Engineer: The target is a tail assembly chaperone from Gordonia, with this sequence: MAKHIITPADSPDVQVEFEIPRAGKAPLEFTVPRIDYSADFEKRLADWAGERMKVTQDGDGADVVPDPISDREAIIAQLRIAGNLKAATVKQIETLTNGELNQIYGIWTEQSKVTVGESEASDS

The starting design is an 86-residue minibinder: SNRPAREFLAATNPREVQETFTRVYRESRRRARERGEETGEAGERQRALLERARELAVEHPVSAALGLDNLPEILREMAAIADELF

The predicted pose of the binder on its target:
């Protein structure tokens, strides 16, 4: 019986690397694994979103319902969580335009759909 | 179905769902306060329904990010909650 070789989560084959050139500065660089190789991504994203959407009370006891999560905020949270990005890196990502962020997110989600020699049982 | 229930069913993205949830939360809590229904069994039921709606509003963008095909089911449950609240 032949063994099935599984691509491990730390393999460079499942990392998506980004470089954003910046005039007169060092480029912004960071790496995010494919979504399906990010440990506990669904739970961690849900935990973050649950806390972000928590209803609180003001000084008069009235409910304070948070603002909706914008697409921009959701993209940044997904990258931060999946990549375990350092706060300094996240701050730099927060300075990017929506066009830059949308390009990053499009590449990341598209690369996350590519099959990389993995067994079909990896989607459990 | 009432207007918030229809708004949930018509939603096409997580932002619309969360905006509708915010309006539903505020209006239902305000009405309960005006009617003296914030405590007791009715108040507990209302808060449970609103907490479930909040969980679903959080689940919608996670399911979209993961490419799951349960978004219509999420919206139907939120609409059912709105029907019960109003």

Where does it sit on the target?

Analyst: Binder helix 3 lies against a helical stretch of the target, with L66 on target F41 and E42, V62 on L45 and A46, and V58 on A49, G50 and M53. Binder helix 2 covers target M53, V55, D63, V65, P68 and I69. Every structure and binding outcome here comes from computation, not from experiment.

Engineer: The first step is Y25W, in binder helix 2. What happens?

Analyst: Predicted affinity rises sharply. The tyrosine rests against target V55, D63 and V65, and tryptophan keeps all three while adding a hydrogen bond to D63. The broader ring may cover the two valines better, with its NH suiting the aspartate. This variant becomes the parent sequence, on which further replacements are made.

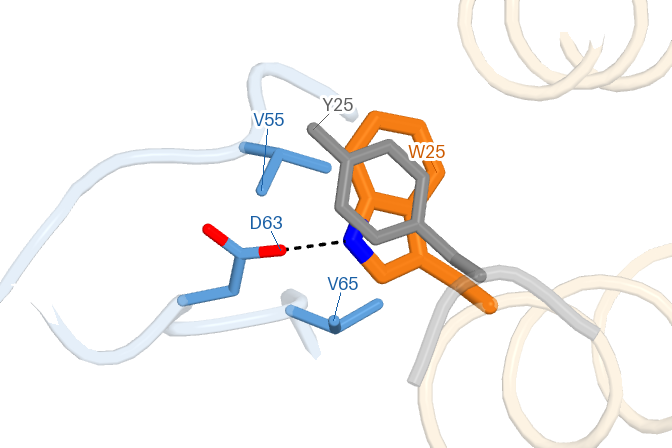
Binder Y25W is shown with the old side chain in gray, the new one in orange, and target V55, D63 and V65 in blue. Only one of the repeated predictions is pictured each time, with dashes for its possible hydrogen bonds; a bond that most other predictions lack is treated as absent in the text.

Engineer: What about L68R, in a binder loop?

Analyst: It is predicted to be beneficial. Leucine has no lasting contact with the target, whereas arginine forms a salt bridge with target E42. A long, positive side chain apparently makes use of an acid at the edge of the site. R68 joins W25 in the parent sequence.

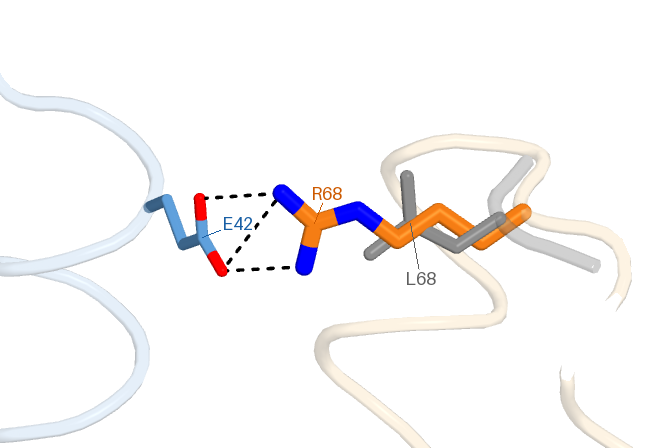
Binder L68R is shown with target E42.

Engineer: How do P4L and W25Y fare together?

Analyst: Computed binding goes down, so neither is kept. Binder position 4, in helix 1, makes no steady target contact with either residue. Tyrosine at 25 still touches target V55, D63 and V65 but lacks the hydrogen bond to D63, and binder R26 loses its packing and backbone hydrogen bond with target V65. The first step makes W25Y the likelier cause, though P4L is not tested alone.

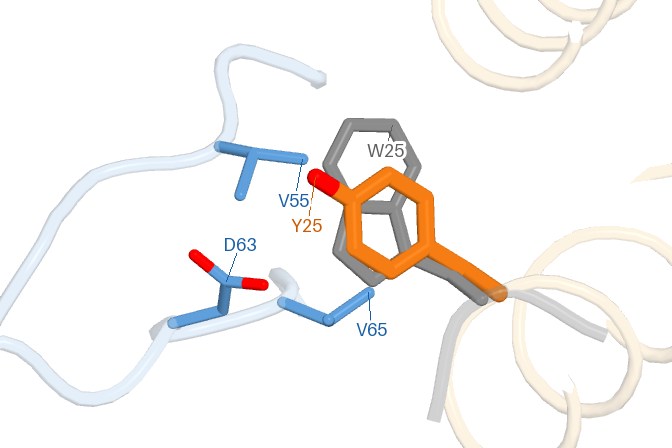
Binder W25Y is shown with target V55, D63 and V65.

Engineer: And R54I, in binder helix 3?

Analyst: That replacement is computed to be strongly unfavorable and is dropped. Arginine donates a hydrogen bond to the backbone of target G50, which an isoleucine side chain cannot do. The variant cannot be placed reliably on the target, so its contacts are unknown, but that bond may help hold the helix in position.

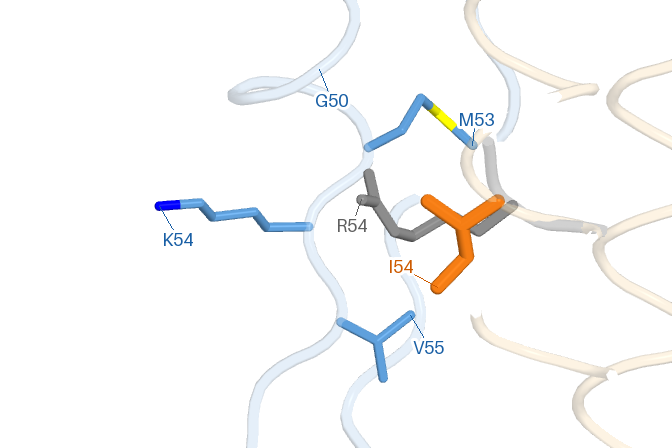
Binder R54I, laid onto the earlier design's pose, is shown with target G50, M53, K54 and V55.

Engineer: What does V62F do, further along that helix?

Analyst: Predicted affinity falls steeply. Valine sits on target L45 and A46. Phenylalanine keeps L45, leaves A46 and reaches W48, A49, I69, A74 and Q78. Elsewhere, binder Q18 gains a hydrogen bond to the target I69 backbone, and binder R26 stops packing against V65. The wider contact does not explain the loss, although the ring may be too bulky to sit comfortably at this position. V62 stays.

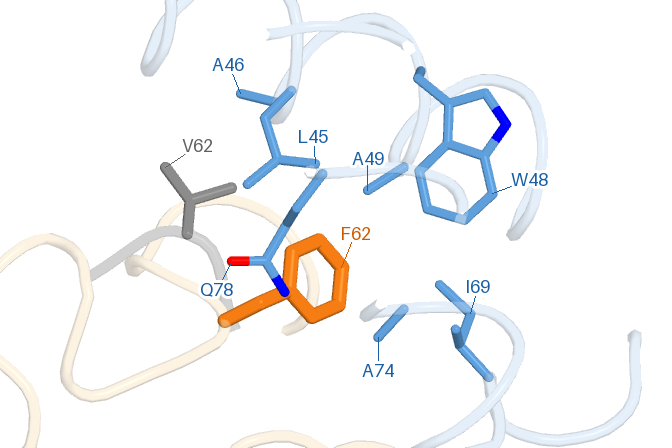
Binder V62F is shown with target L45, A46, W48, A49, I69, A74 and Q78.

Engineer: What follows from reversing the charge with R68E?

Analyst: Computed binding goes down a long way, and the parent sequence keeps arginine. The salt bridge to target E42 disappears, and glutamate finds no stable partner. Binder R26 also loses its hydrogen bond to target V65, while Q18 gains one to I69. Repulsion between the new acid and E42 plausibly adds to the cost.

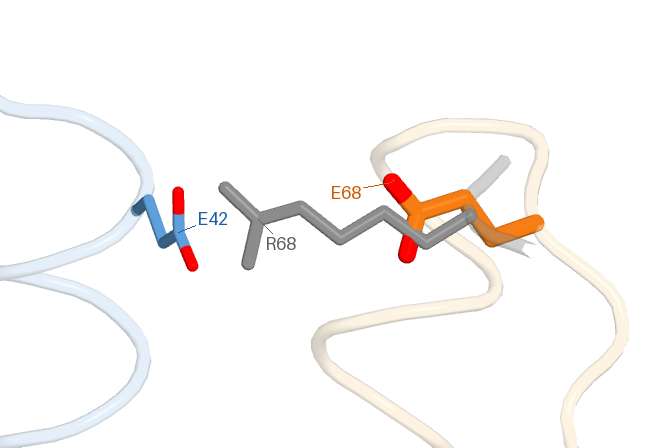
Binder R68E is shown with target E42.

Engineer: How about V58A, in helix 3?

Analyst: It is predicted to be highly deleterious and is not carried forward. Valine covers target A49, G50 and M53, but alanine reaches only A49 and M53. Binder R54 now leans on M53, and binder R26 lets go of target V65. Glycine leaves a shallow hollow on a helix surface, which valine probably fills better than a lone methyl group can.

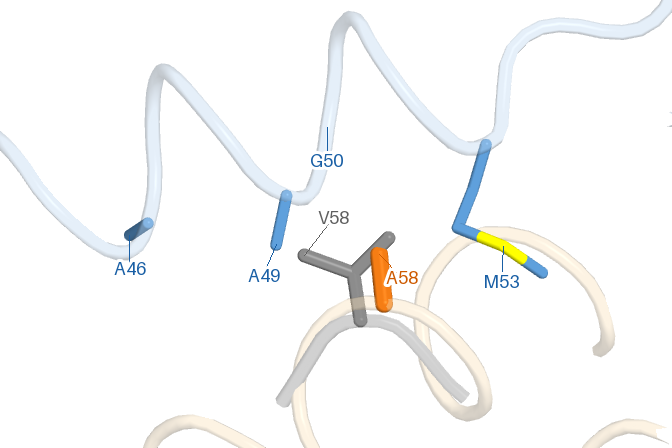
Binder V58A is shown with target A46, A49, G50 and M53.

Engineer: Back in helix 2, what does R29K give?

Analyst: A neutral prediction, so the parent sequence stands. Lysine preserves the salt bridge to target D63 and also packs against it, while binder R26 loses its packing on V65. Either positive side chain seems to serve.

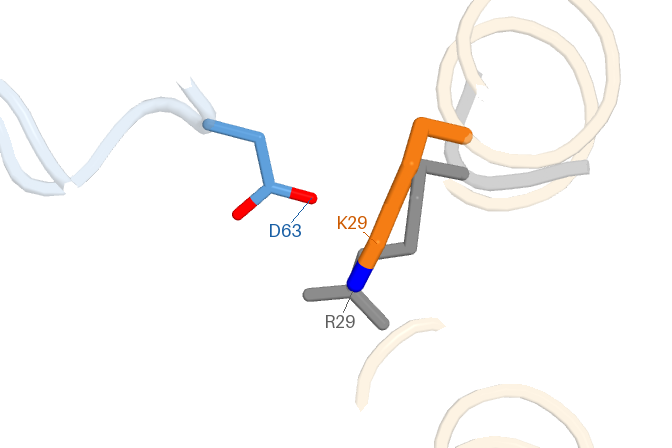
Binder R29K is shown with target D63.

Engineer: And the same exchange a turn earlier, R26K?

Analyst: Predicted affinity hardly moves, and R26 is retained. Lysine still lies against target V65 but lacks arginine's hydrogen bond to its backbone. That suggests the bond is worth little, and that its loss is a poor explanation for the earlier declines.

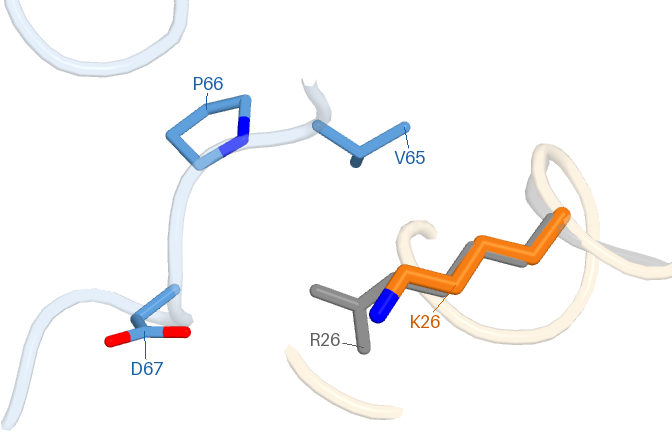
Binder R26K is shown with target V65, P66 and D67.

Engineer: What about S28A, also in helix 2?

Analyst: It is predicted to be neutral. Neither residue engages the target steadily. Alanine generally favors helices, but no advantage shows here, and serine stays.

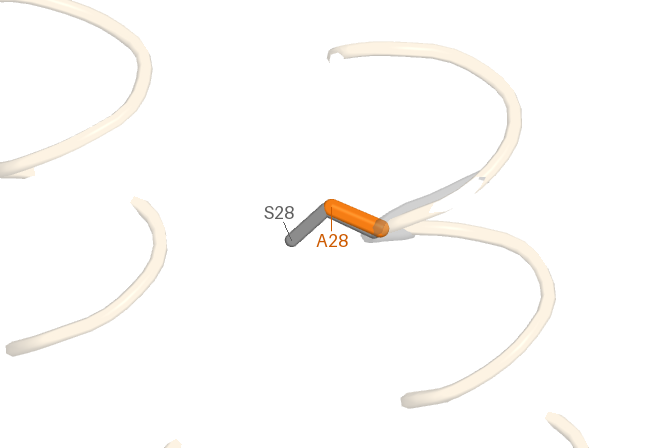
Binder S28A is shown, with no target residue near enough to draw.

Engineer: The next step pairs T22Q with W25Y. How does it come out?

Analyst: The pair is computed to be unfavorable and is discarded. Glutamine touches target V65 as threonine does, and binder Q18 gains its bond to the I69 backbone. Tyrosine contacts target V55, D63 and V65, this time keeping the hydrogen bond to D63. The contacts offer no clear cause. Ring size may matter more than that bond, but T22Q could also contribute.

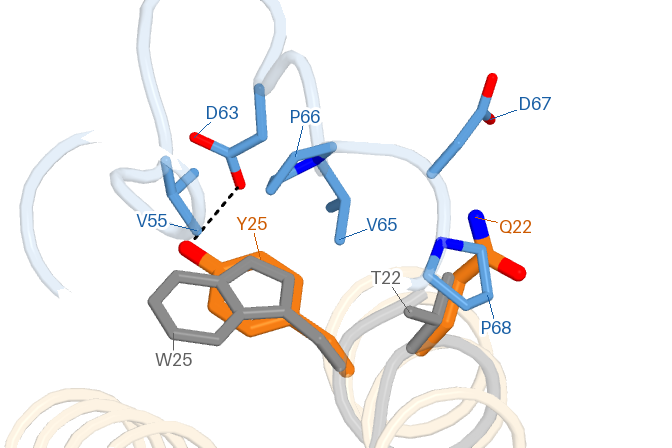
Binder W25Y and T22Q are shown with target V55, D63, V65, P66, D67 and P68.

Engineer: What if W25Y comes with P61F, in helix 3?

Analyst: Computed binding goes up. Proline has no steady target contact, whereas phenylalanine settles among target L45, W48, A49, M53, I69 and A74. Tyrosine at 25 lies on V55, D63 and V65 without the hydrogen bond. The binder also shifts: its Q18 bonds to the target I69 backbone, its F21 leaves M53, and its R26 leaves V65.

Since tyrosine at 25 accompanies poorer results earlier, F61 is the likely source of the gain, though no variant isolates it. Its ring meets much the same hydrophobic patch as F62, perhaps from a better angle, and removing a proline may also regularize the helix. Both replacements enter the parent sequence.

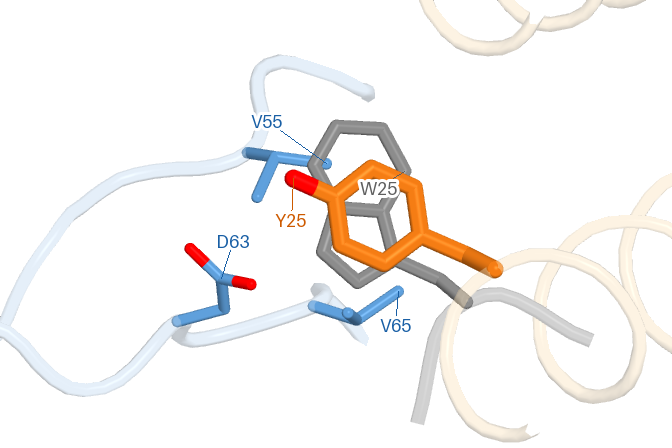
Binder W25Y is shown beside target V55, D63 and V65.

Engineer: On that parent sequence, what does R68M do?

Analyst: Computed binding is about level, so R68 remains. Methionine gives up the salt bridge to target E42 and makes no lasting contact in its place. Given the earlier gain from arginine, the bridge may matter less now that F61 is present and the binder has shifted. Methionine also avoids putting a negative charge near E42.

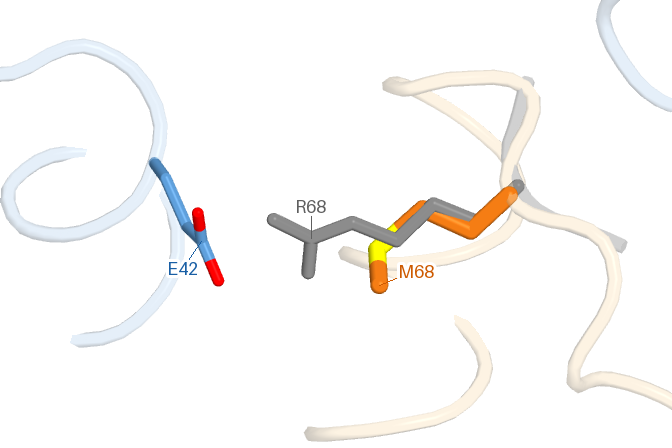
Binder R68M is shown with target E42.

Engineer: And T39G, in a binder loop?

Analyst: This replacement is predicted to be neutral and is not adopted. Neither residue has a steady partner on the target, and any added flexibility appears tolerated.

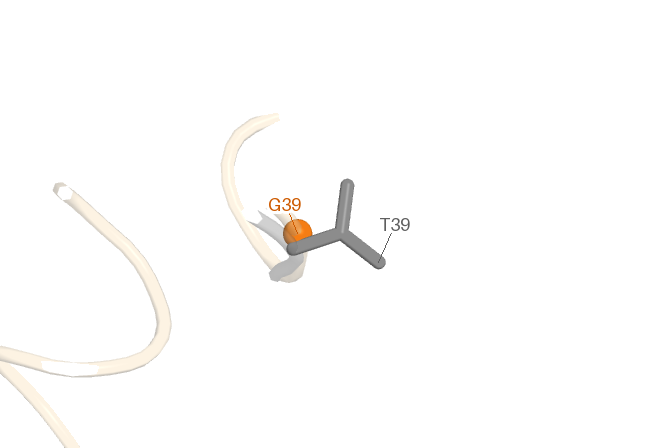
Binder T39G is shown, with no target residue close enough to include.

Engineer: How does R29N compare?

Analyst: Predicted affinity is essentially unchanged. The shorter, uncharged asparagine only grazes target D63, so arginine's salt bridge seems dispensable here. Exposed ion pairs often contribute little because water competes for both charges. The parent sequence keeps R29.

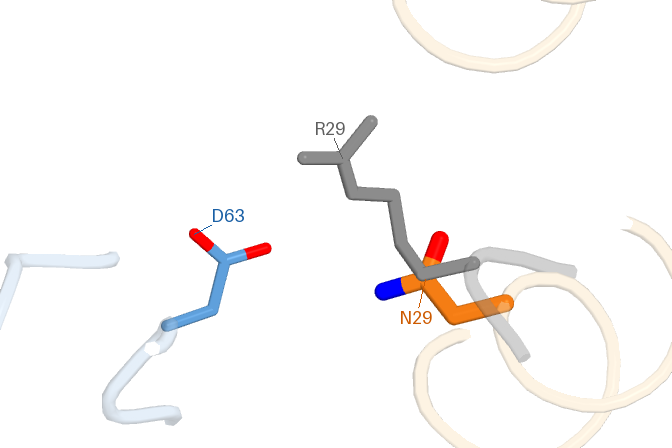
Binder R29N is shown with target D63.

Engineer: What about E19K, in helix 2?

Analyst: Computed binding holds steady, and E19 stays. Both side chains rest on target P68, probably through their aliphatic portions, which would make the sign of the charge unimportant.

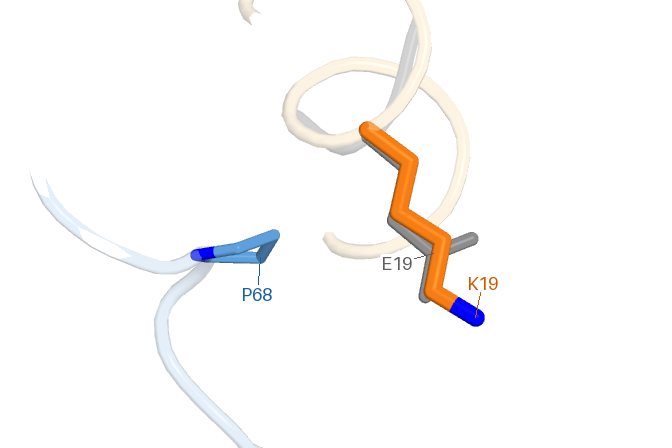
Binder E19K is shown with target P68.

Engineer: And R29M?

Analyst: It is predicted to be neutral and is left out. Methionine scarcely reaches target D63, while binder R47 takes up a salt bridge with that aspartate. This could compensate, but the asparagine result suggests little compensation is needed.

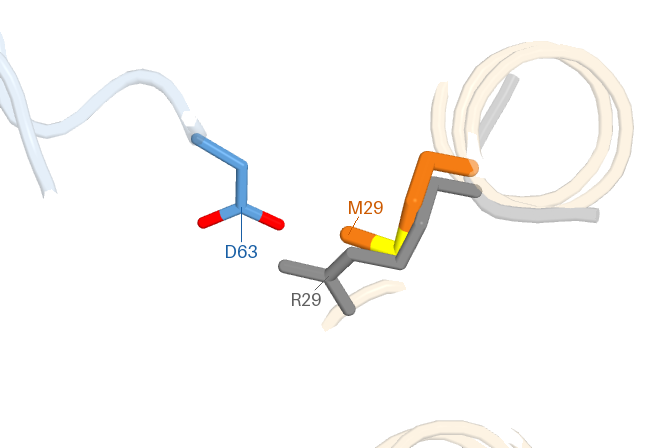
Binder R29M is shown with target D63.

Engineer: Which design is best overall?

Analyst: The parent sequence that emerges from W25Y with P61F: SNRPAREFLAATNPREVQETFTRVYRESRRRARERGEETGEAGERQRALLERARELAVEHFVSAALGRDNLPEILREMAAIADELF

It differs from the start only by P61F and L68R, since position 25 returns to tyrosine. Its predicted binding is far better than the starting design's, and its interface is modelled with confidence.

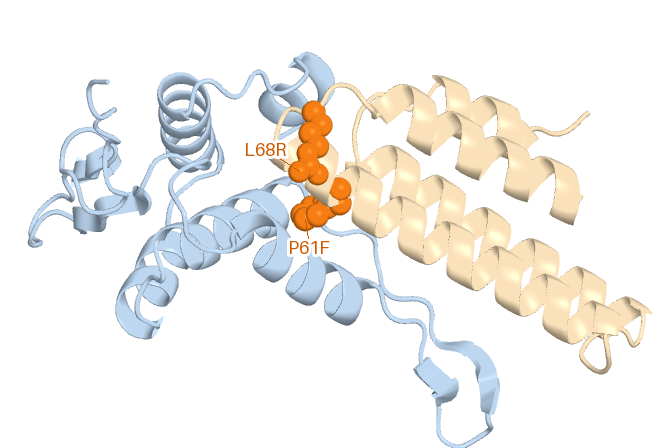
The final complex is shown with the target in pale blue, the binder in pale orange, and the side chains that differ from the start as orange spheres.

Engineer: So what does this target want from a binder?

Analyst: The predictions favor a closely fitted, mostly hydrophobic face on binder helix 3. That means an aromatic ring at 61 for the patch around target L45, W48 and I69, valine at 58 over G50, and a compact valine at 62 on L45 and A46. Arginine at 54 supplies a hydrogen bond to the target G50 backbone. Arginine at 68 pairs with target E42, though methionine does about as well in the final design.

On helix 2, an aromatic residue at 25 covers target V55 and V65. Tryptophan is favored in the starting design and is untested alongside F61. Binder positions 19, 26 and 29 tolerate the replacements tried. Binder R15, Q18 and L66 also contact the final site, including target D71, I69 and F41 respectively, but their importance is untested.

The predictions disfavor isoleucine at 54, shrinking 58 to alanine, a bulky ring at 62 and an acid at 68. Extra contact alone is no guide, since phenylalanine reaches nearly the same target patch from 61 and 62, yet computed binding moves in opposite directions in those two variants.